The target was the CRISPR-associated endoribonuclease Cas2 from Campylobacter: MNLIICYDVCKTKRRNKLAALLESYGLRANYSVFELDVSERIYAELKQCIARIIEPKTDKVLFYRICKTCMAKSESLGEGEIFRSPGTYV

The starting binder was a 118-residue nanobody, numbered here sequentially along the chain: EVQLVESGGGLVQPGGSLRLSCAASGFFGGGGLLSWVRQAPGKGLEWIGRISFLGGTKYNPSLKSLVTISRDNSKNTLYLQMNSLRAEDTATYYCARYEVMDDEFDYWGQGTTVTVSS

Predicted structure:
């Protein structure tokens, strides 16, 4: 499934750990936005890991599910590319 | 199970270039923060950098201008390109996987030795 994860995390230590976790699963689209393509099982595990990192009183994490049809119709302006496929580069 | 095997080490002259490889096998999803770490003779471990499964890199600021990390997902292989090599780059180079939740490296390769000398 395709996910967009957006976060607002105040403490630098927690923010850096959350970013590193999300880099394990997906691509950073913007400073606080990641694009993931993961199974339901991985999504459940990811939510548990995120819950252990954040402070609920101050931090925000939003999870948007994007259907394949809606993703195919999505657009970008500027330098970005939506849900860029991982590639081999030297 | 995860296995990491480095190759490409050897003798190189100062000013030369070398590309190291790390063949990875047994990876699950989410285990994509592969790292390069080196150890010069008689010294501690020095982190070089890391790459995510999708190609995002981070580098040790002291080494950033000297090295490039890349990966080929079709071959499940991690690369370290080193340029303008100096005698102080003589070390054993390790490929390792960083576990984010435990903040530690949980899998290591055996290492490949690079010697920079005339």
């Amino acid at each position: 499934m395709n996910l967009i994860i957006c976060y607002d995390v105040c403490k630098t230590k927690r923010r850096n750990k959350l970013a590193a976790l999300l880099e394990s699963y997906g691509l950073r689209a913007n400073y606080s936005v990641f694009e993931l393509d993961v199974s339901e099982r991985i999504y459940a595990e990811l939510k548990q890991c995120i819950a252990r990192i954040i402070e609920p009183k101050t931090d925000k994490v939003l999870f948007y599910r994007i259907c394949k049809t809606c993703m195919a119709k999505s657009e970008s302006l500027g330098e970005g590319e939506i849900f860029r496929s991982p590639g081999t580069y030297v | 199970e995860v296995q990491l095997v480095e190759s490409g080490g050897g003798l190189v002259q100062p000013g030369g270039s070398l590309r190291l490889s790390c063949a990875a096998s047994g990876f699950f999803g989410g285990g994509g923060l592969l790292s390069w770490v080196r150890q010069a003779p008689g010294k501690g471990l020095e982190w070089i950098g890391r790459i995510s499964f999708l190609g995002g890199t981070k580098y040790n600021p002291s080494l950033k201008s000297l090295v490039t990390i890349s990966r080929d997902n079709s071959k499940n292989t991690l690369y370290l390109q080193m340029n303008s090599l100096r005698a102080e780059d003589t070390a054993t180079y390790y490929c390792a996987r960083y576990e984010v939740m435990d903040d530690e490296f949980d899998y290591w390769g055996q290492g490949t030795t690079v010697t920079v000398s005339s």

The site centred on a Cas2 helix bearing Lys17, Ala20, Leu21, Glu23 and Ser24. From the binder's CDR3, Val100 and Met101 covered a largely nonpolar patch around target Leu21, while Leu33 of CDR1 lay against the helix. In CDR2, Arg50 formed a salt bridge with target Glu23, and Leu54 rested just past the helix's end. Framework Ser70 reached the target's C-terminal Val90. Every structure and binding outcome here was computed, and none was measured.

## Mutant 1: G30D/S52Y/V100F

This mutant altered all three CDRs. Gly30 had grazed target Ser24 and Tyr25, Ser52 had grazed target Glu23, and Val100 had packed against target Ala20 and Leu21. The modelled interaction got weaker than that of the start, which remained the working design. No reliable pose emerged, and no single swap could be blamed.

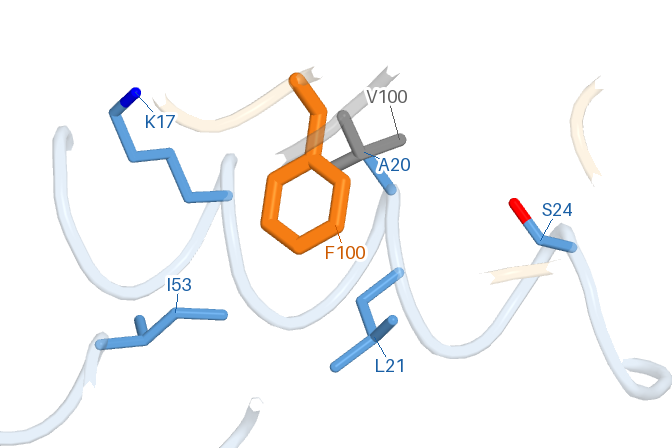
V100F, with the old side chain in gray, the new in orange, and target residues including Ala20 and Leu21 in blue. These views use one predicted model apiece and draw its polar contacts as dashes; only those that persist from model to model count as bonds in the text.

## Mutant 2: S52D

Ser52 of CDR2, in marginal contact with target Glu23, became aspartate. The swap was predicted to be deleterious. The binder could not be placed with confidence, though repulsion between neighbouring carboxylates was a plausible cause.

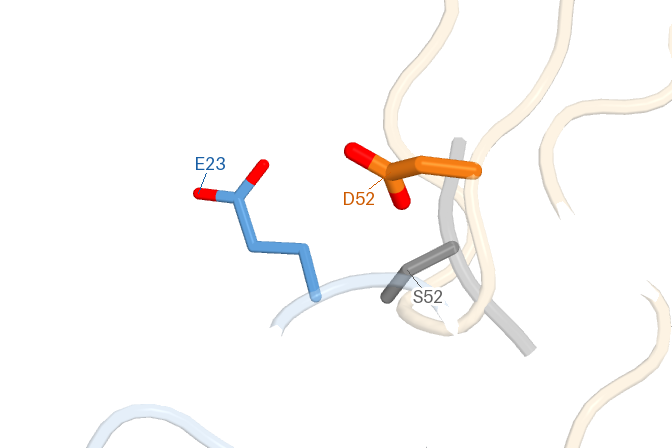
S52D beside target Glu23.

## Mutant 3: G32S/R50N/V100N

Gly32 in CDR1 had brushed target Ser24, Arg50 had paired with target Glu23, and Val100 had covered target Ala20 and Leu21. Together the swaps weakened the modelled interaction and left no dependable pose. Losing either a positive charge or a nonpolar contact could have been responsible.

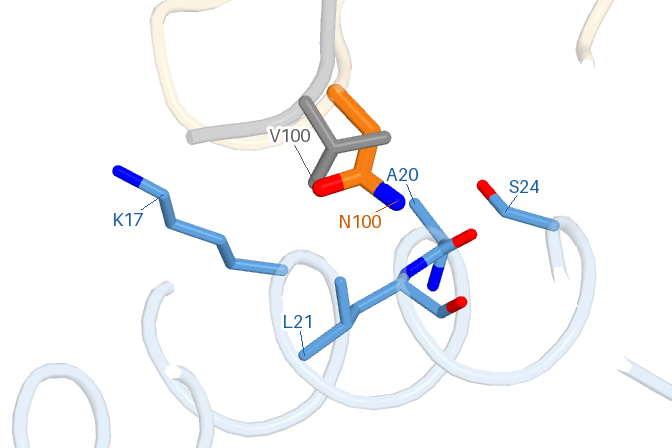
V100N laid onto the earlier design's pose, near target Ala20 and Leu21.

## Mutant 4: F53W/L54H/M101L

In CDR2, Phe53 had no regular partner, while Leu54 lay on target Gly26, Leu27 and Pro86. Met101 made a backbone hydrogen bond to target Lys17 and nestled among target Leu21, Cys49, Arg52 and Ile53. This combination was predicted to be deleterious. Its pose was uncertain, perhaps because two well-packed side chains had changed shape at once.

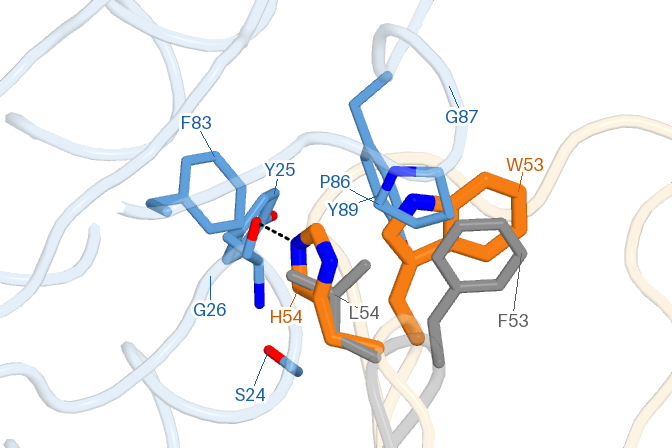
L54H and F53W, with target residues including Gly26, Pro86 and Tyr89.

## Mutant 5: L33F/F53Y/G56N

Leu33 had leaned on target Ala20, Glu23 and Ser24, whereas Phe53 and Gly56 of CDR2 had no consistent contacts. The modelled interaction got much stronger, and this became the working design. Phe33 sat against target Glu23 and Ser24, Tyr53 engaged target Tyr89, and Asn56 just reached target Gly26 and Leu27. Aromatic packing on the target's tail may have helped, but the gain belonged to the three swaps jointly.

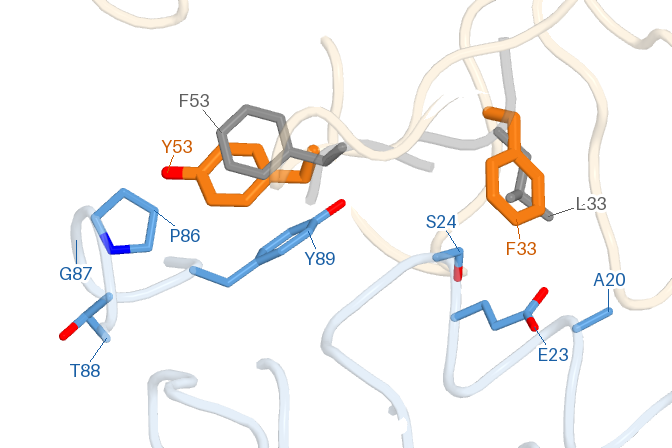
L33F and F53Y, with target residues including Glu23, Ser24 and Tyr89.

## Mutant 6: G31L/G32P/L54D

In CDR1, Gly31 had a backbone hydrogen bond to target Tyr25, and Gly32 skimmed target Ser24. Leu54 covered target Gly26, Leu27 and Pro86. The swaps were predicted to be strongly deleterious. In a shifted pose, Leu31 bonded backbone to backbone with target Ser24, and Asp54 gained a salt bridge to target Arg84 and a backbone hydrogen bond to target Tyr89. These bonds apparently could not offset the loss of leucine's packing or the glycines' flexibility.

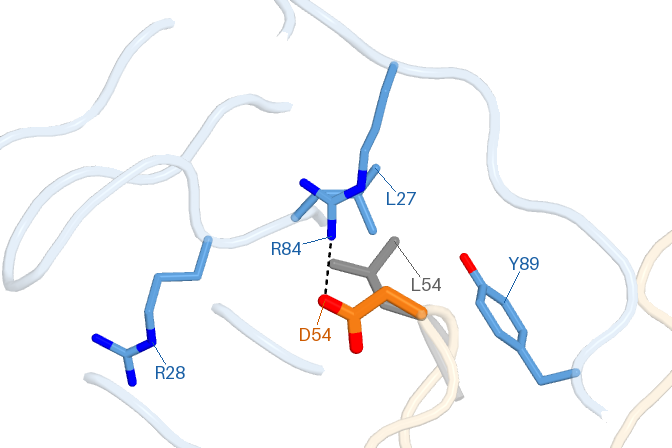
L54D near target Leu27, Arg84 and Tyr89, with the old binder laid onto the new pose.

## Mutant 7: F28T/G32L/R50Y

Phe28 and Gly32 of CDR1 had only glancing contacts, with target Arg41 and Ser24 respectively, while Arg50 held the salt bridge to target Glu23. A far weaker modelled interaction followed, without a trustworthy pose. Tyrosine could not supply arginine's charge, although the CDR1 swaps may also have contributed.

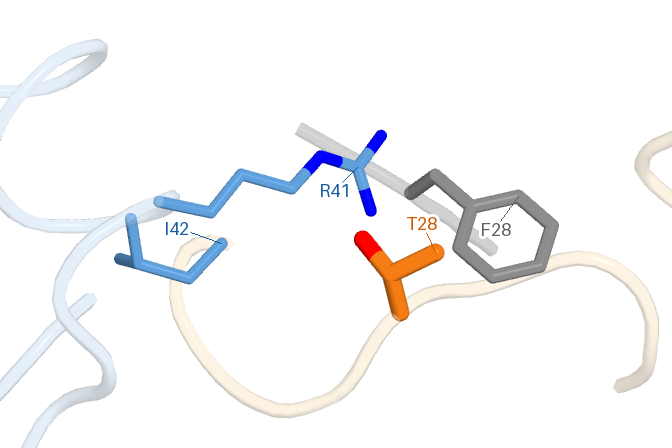
F28T beside target Arg41 and Ile42.

## Mutant 8: M101Q

Met101, lodged among target Leu21, Cys49, Arg52 and Ile53, became glutamine. This swap alone was predicted to be highly deleterious, and the binder found no convincing placement. Glutamine has about the same reach as methionine, so its polar amide probably suited the greasy patch poorly.

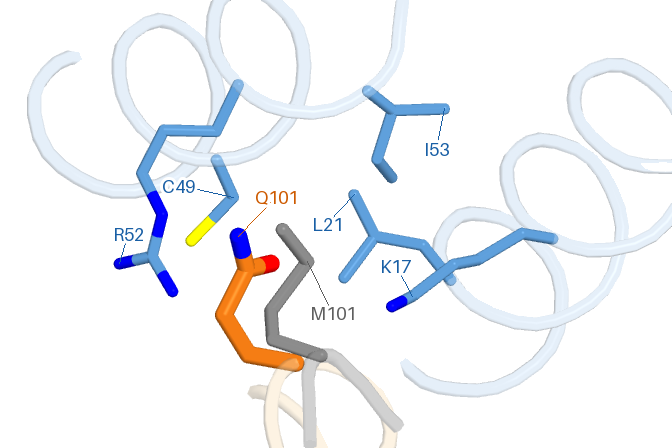
M101Q among target Lys17, Leu21, Cys49, Arg52 and Ile53.

## Mutant 9: G29F/F33N/N56W

Gly29 in CDR1 had brushed target Ile42, Phe33 had rested on target Glu23 and Ser24, and Asn56 had skirted target Gly26 and Leu27. The modelled interaction got much weaker. The binder moved, with Phe29 grazing target Glu45, Asn33 hydrogen-bonding to target Ser24, and Trp56 spreading over target Leu27 and Arg84 through Pro86. These added contacts did not explain the loss.

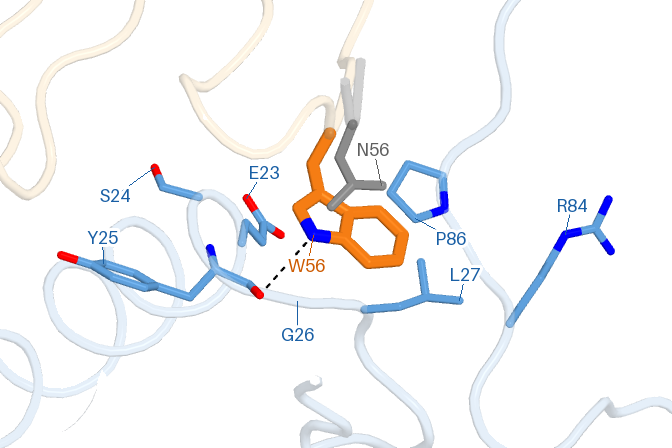
N56W near target Leu27, Arg84 and Pro86, with the old binder laid onto the new pose.

## Mutant 10: Y53G/L54I/D102T

Tyr53 had lain against target Tyr89, and Leu54 against target Gly26, Leu27 and Pro86. Asp102 in CDR3 had no lasting contact. The set was predicted to be about neutral and was not carried forward. Gly53 merely grazed target Ser24 and Thr102 stayed free, but Ile54 covered target Tyr25, Gly26, Leu27 and Tyr89, possibly making up for the missing ring.

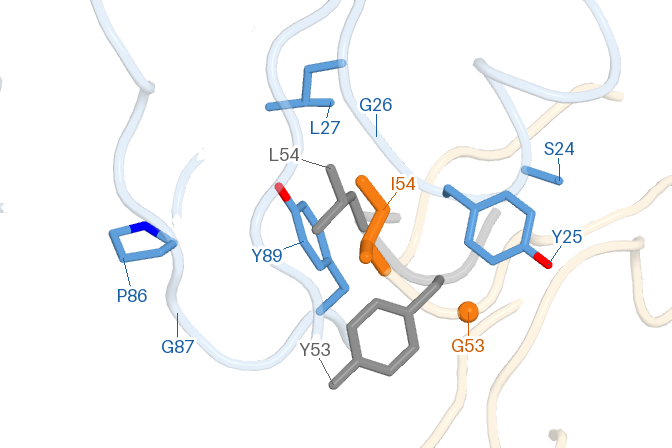
L54I and Y53G, with target residues including Tyr25, Leu27 and Tyr89.

## Mutant 11: G31I/K58N/M101Y

Gly31 had bonded through the backbone to target Tyr25, Lys58 of CDR2 had its own salt bridge to target Glu23, and Met101 had filled the patch by target Leu21 and Cys49. Replacing them greatly weakened the modelled interaction. With no settled pose, a stiffer CDR1, a lost charge and crowding by tyrosine all remained possible causes.

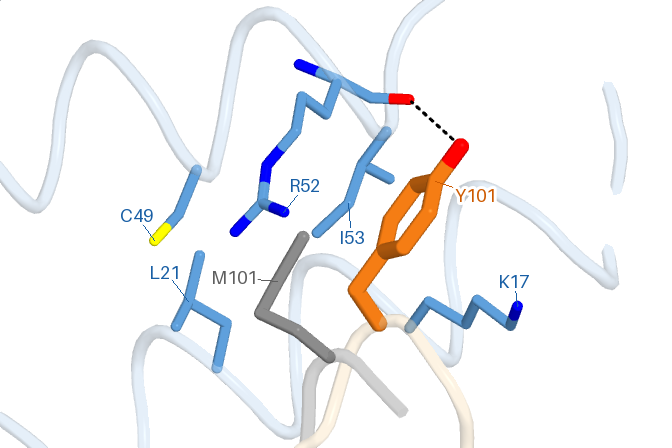
M101Y, with target residues including Leu21, Cys49 and Ile53.

## Mutant 12: M101I

Isoleucine replaced Met101, which had contacted target Lys17, Leu21, Cys49, Arg52 and Ile53. The swap was predicted to be strongly deleterious. Yet Ile101 kept all those partners, Tyr53 gained a backbone hydrogen bond with target Ser24, and Asp102 gained a salt bridge to target Arg52. The contacts did not account for the result; perhaps a shorter, branched side chain fitted less snugly.

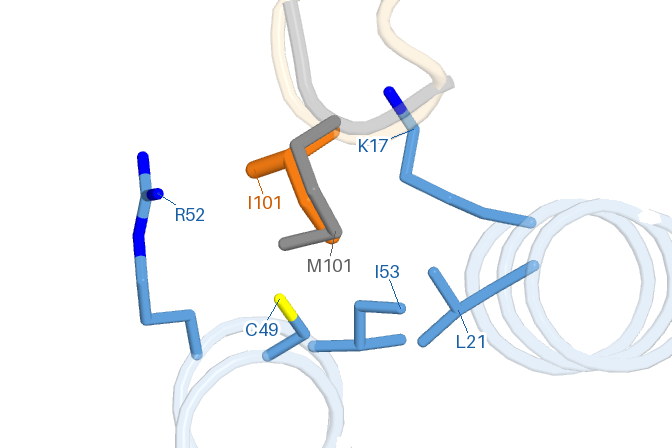
M101I among target Lys17, Leu21, Cys49, Arg52 and Ile53.

## Mutant 13: V100F

Val100, seated on target Ala20 and Leu21, became phenylalanine. The modelled interaction got far weaker. The ring kept both partners and added target Ser24, but the pose changed: Arg50 lost its salt bridge to target Glu23, and Met101 came away from target Leu21 and Cys49. The extra bulk probably levered the neighbouring methionine out of place.

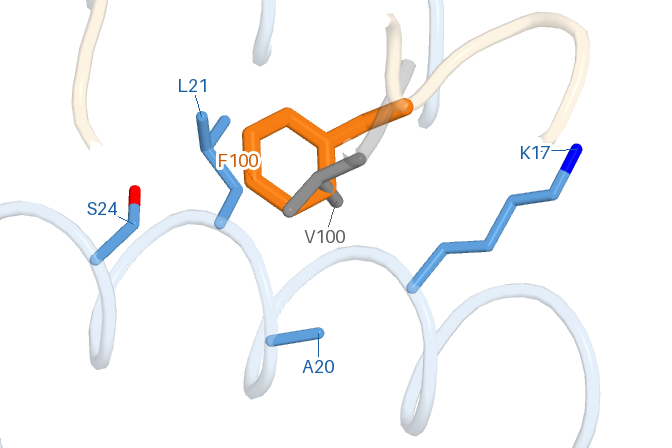
V100F beside target Lys17, Ala20, Leu21 and Ser24.

## Mutant 14: G29S/F33L/M101I

Gly29 had lightly touched target Ile42, Phe33 had pressed on target Glu23 and Ser24, and Met101 had occupied the patch around target Leu21. These swaps were predicted to be highly deleterious, and the pose was unresolved. Given its effect alone, M101I may have been enough to cause the drop.

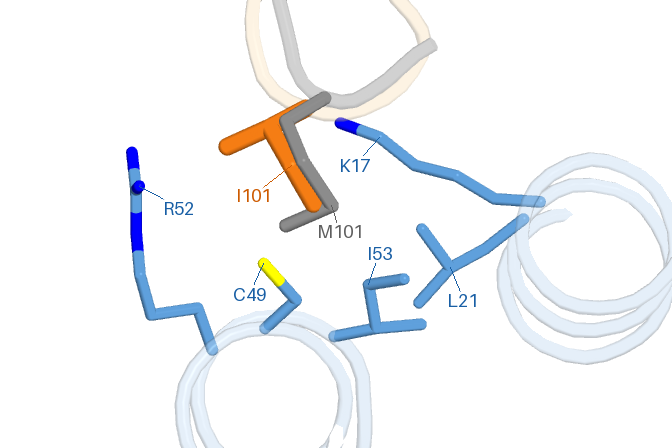
M101I, with target residues including Leu21, Cys49 and Arg52.

## Mutant 15: V100Q

Glutamine took the place of Val100, which had covered target Ala20 and Leu21. The result was a much weaker modelled interaction. Gln100 retained only target Ala20, and as the binder shifted, Arg50 lost its salt bridge and Met101 left target Cys49, although Tyr53 picked up contacts. Together with V100F, this suggested a need for a compact nonpolar side chain.

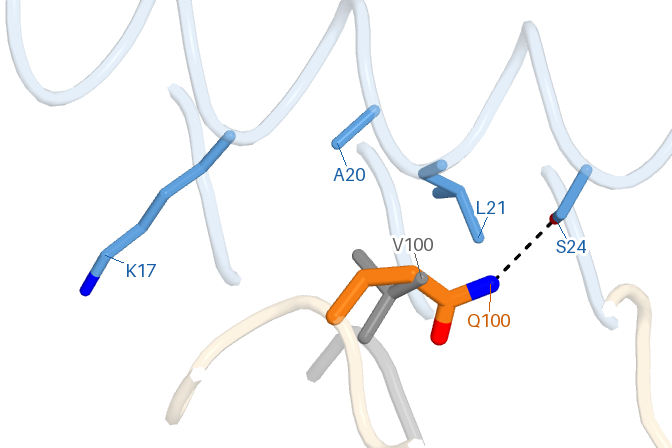
V100Q beside target Lys17, Ala20, Leu21 and Ser24.

## Mutant 16: G32D/F33V/Y53H

Gly32 had skimmed target Ser24, Phe33 had covered target Glu23 and Ser24, and Tyr53 had leaned on target Tyr89. The modelled interaction got stronger, making this the working design. Val33 packed against target Ser24, while Asp32 and His53 made only faint contacts. The pose shifted, bringing Ile51 onto target Val90 and letting Ser52 and Asn56 hydrogen-bond to the backbone of target Glu23. That reseating may have outweighed the accompanying loss of the Arg50 salt bridge.

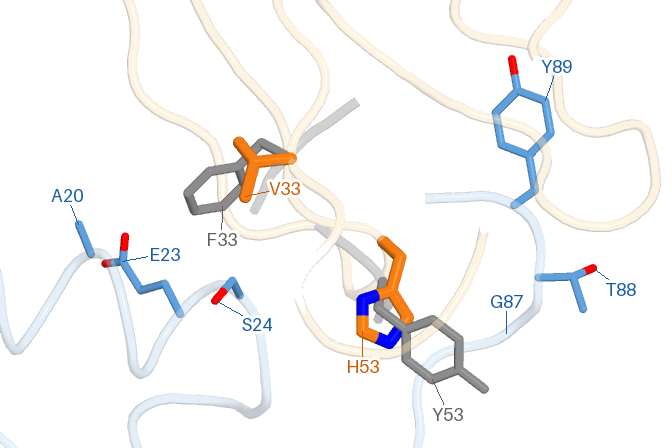
F33V and Y53H, with target residues including Glu23, Ser24 and Tyr89.

## Mutant 17: D32V

The newly introduced Asp32, scarcely in contact with target Ser24, became valine. The swap was predicted to be beneficial and was kept. Val32 touched the target no more than aspartate had, but Arg50 regained its salt bridge to target Glu23. Gly31 also changed how it hydrogen-bonded to target Ser24, and Val33 stopped packing there. The effect was probably indirect, perhaps from removing a negative charge near that ion pair.

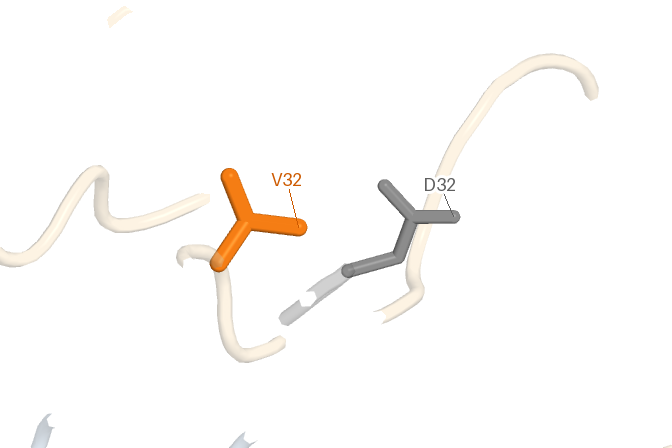
D32V, with no target residue close enough to be drawn.

## Mutant 18: G31Y/G55V/V100M

Gly31 had a backbone hydrogen bond to target Ser24, Gly55 of CDR2 brushed target Val90, and Val100 sat on target Ala20 and Leu21. The modelled interaction got much weaker. In an altered pose, Tyr31 reached target Glu45 and Cys49, Val55 had no stable partner, and Met100 contacted target Lys17 and Leu21. CDR2 lost contacts with target Val90, Leu27 and the Glu23 backbone, which probably cost more than the new ones returned.

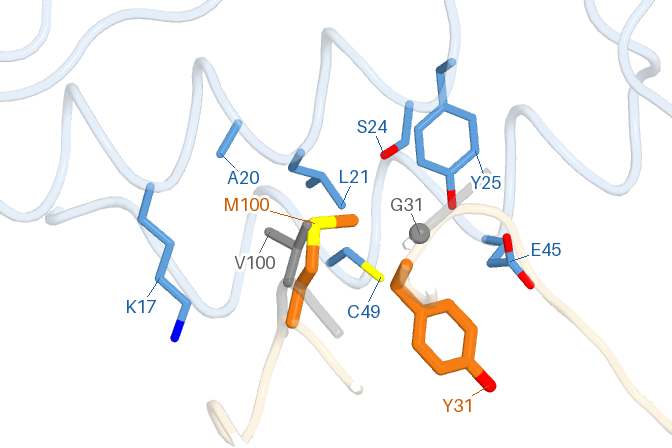
V100M and G31Y, with target residues including Lys17, Leu21, Glu45 and Cys49.

## The final design and what Cas2 wants

The best design was mutant 17, which differed from the start by G32V/L33V/F53H/G56N and had a far stronger modelled interaction: EVQLVESGGGLVQPGGSLRLSCAASGFFGGGVVLSWVRQAPGKGLEWIGRISHLGNTKYNPSLKSLVTISRDNSKNTLYLQMNSLRAEDTATYYCARYEVMDDEFDYWGQGTTVTVSS

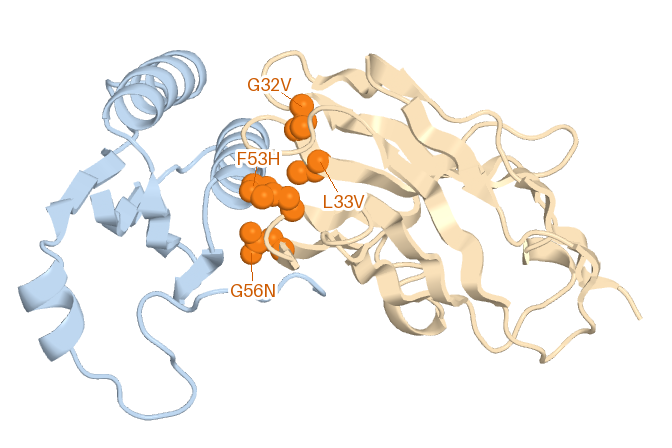
The whole final complex, with the target in pale blue, the binder in pale orange, and side chains that differ from the start as orange spheres.

In its confidently predicted interface, the CDRs gripped the helix and adjoining surface, while the framework held the target's tail. Binder Arg71 and Asn73 paired backbone to backbone with target Val90 and Thr88, and binder Ser70, Asp72 and Tyr79 gathered around target Tyr89.

The predictions most clearly favored a compact valine at binder position 100 and a long, flexible methionine at 101, over the patch around target Leu21. Polar replacements at either position, a ring at 100 and isoleucine at 101 were the swaps to avoid.

Around target Glu23, they favored Arg50 for the carboxylate and small neutral hydrogen-bond donors, Ser52 and Asn56, for the backbone. An acid at binder position 52 was disfavored, while the salt bridge could be traded for other contacts. An aliphatic residue at binder position 54 suited target Gly26 and Leu27, whereas positions 33 and 53 accepted varied side chains. In CDR1, the predictions preferred valine to aspartate at 32 and leaned toward keeping Gly31, although that glycine was only ever changed alongside other residues.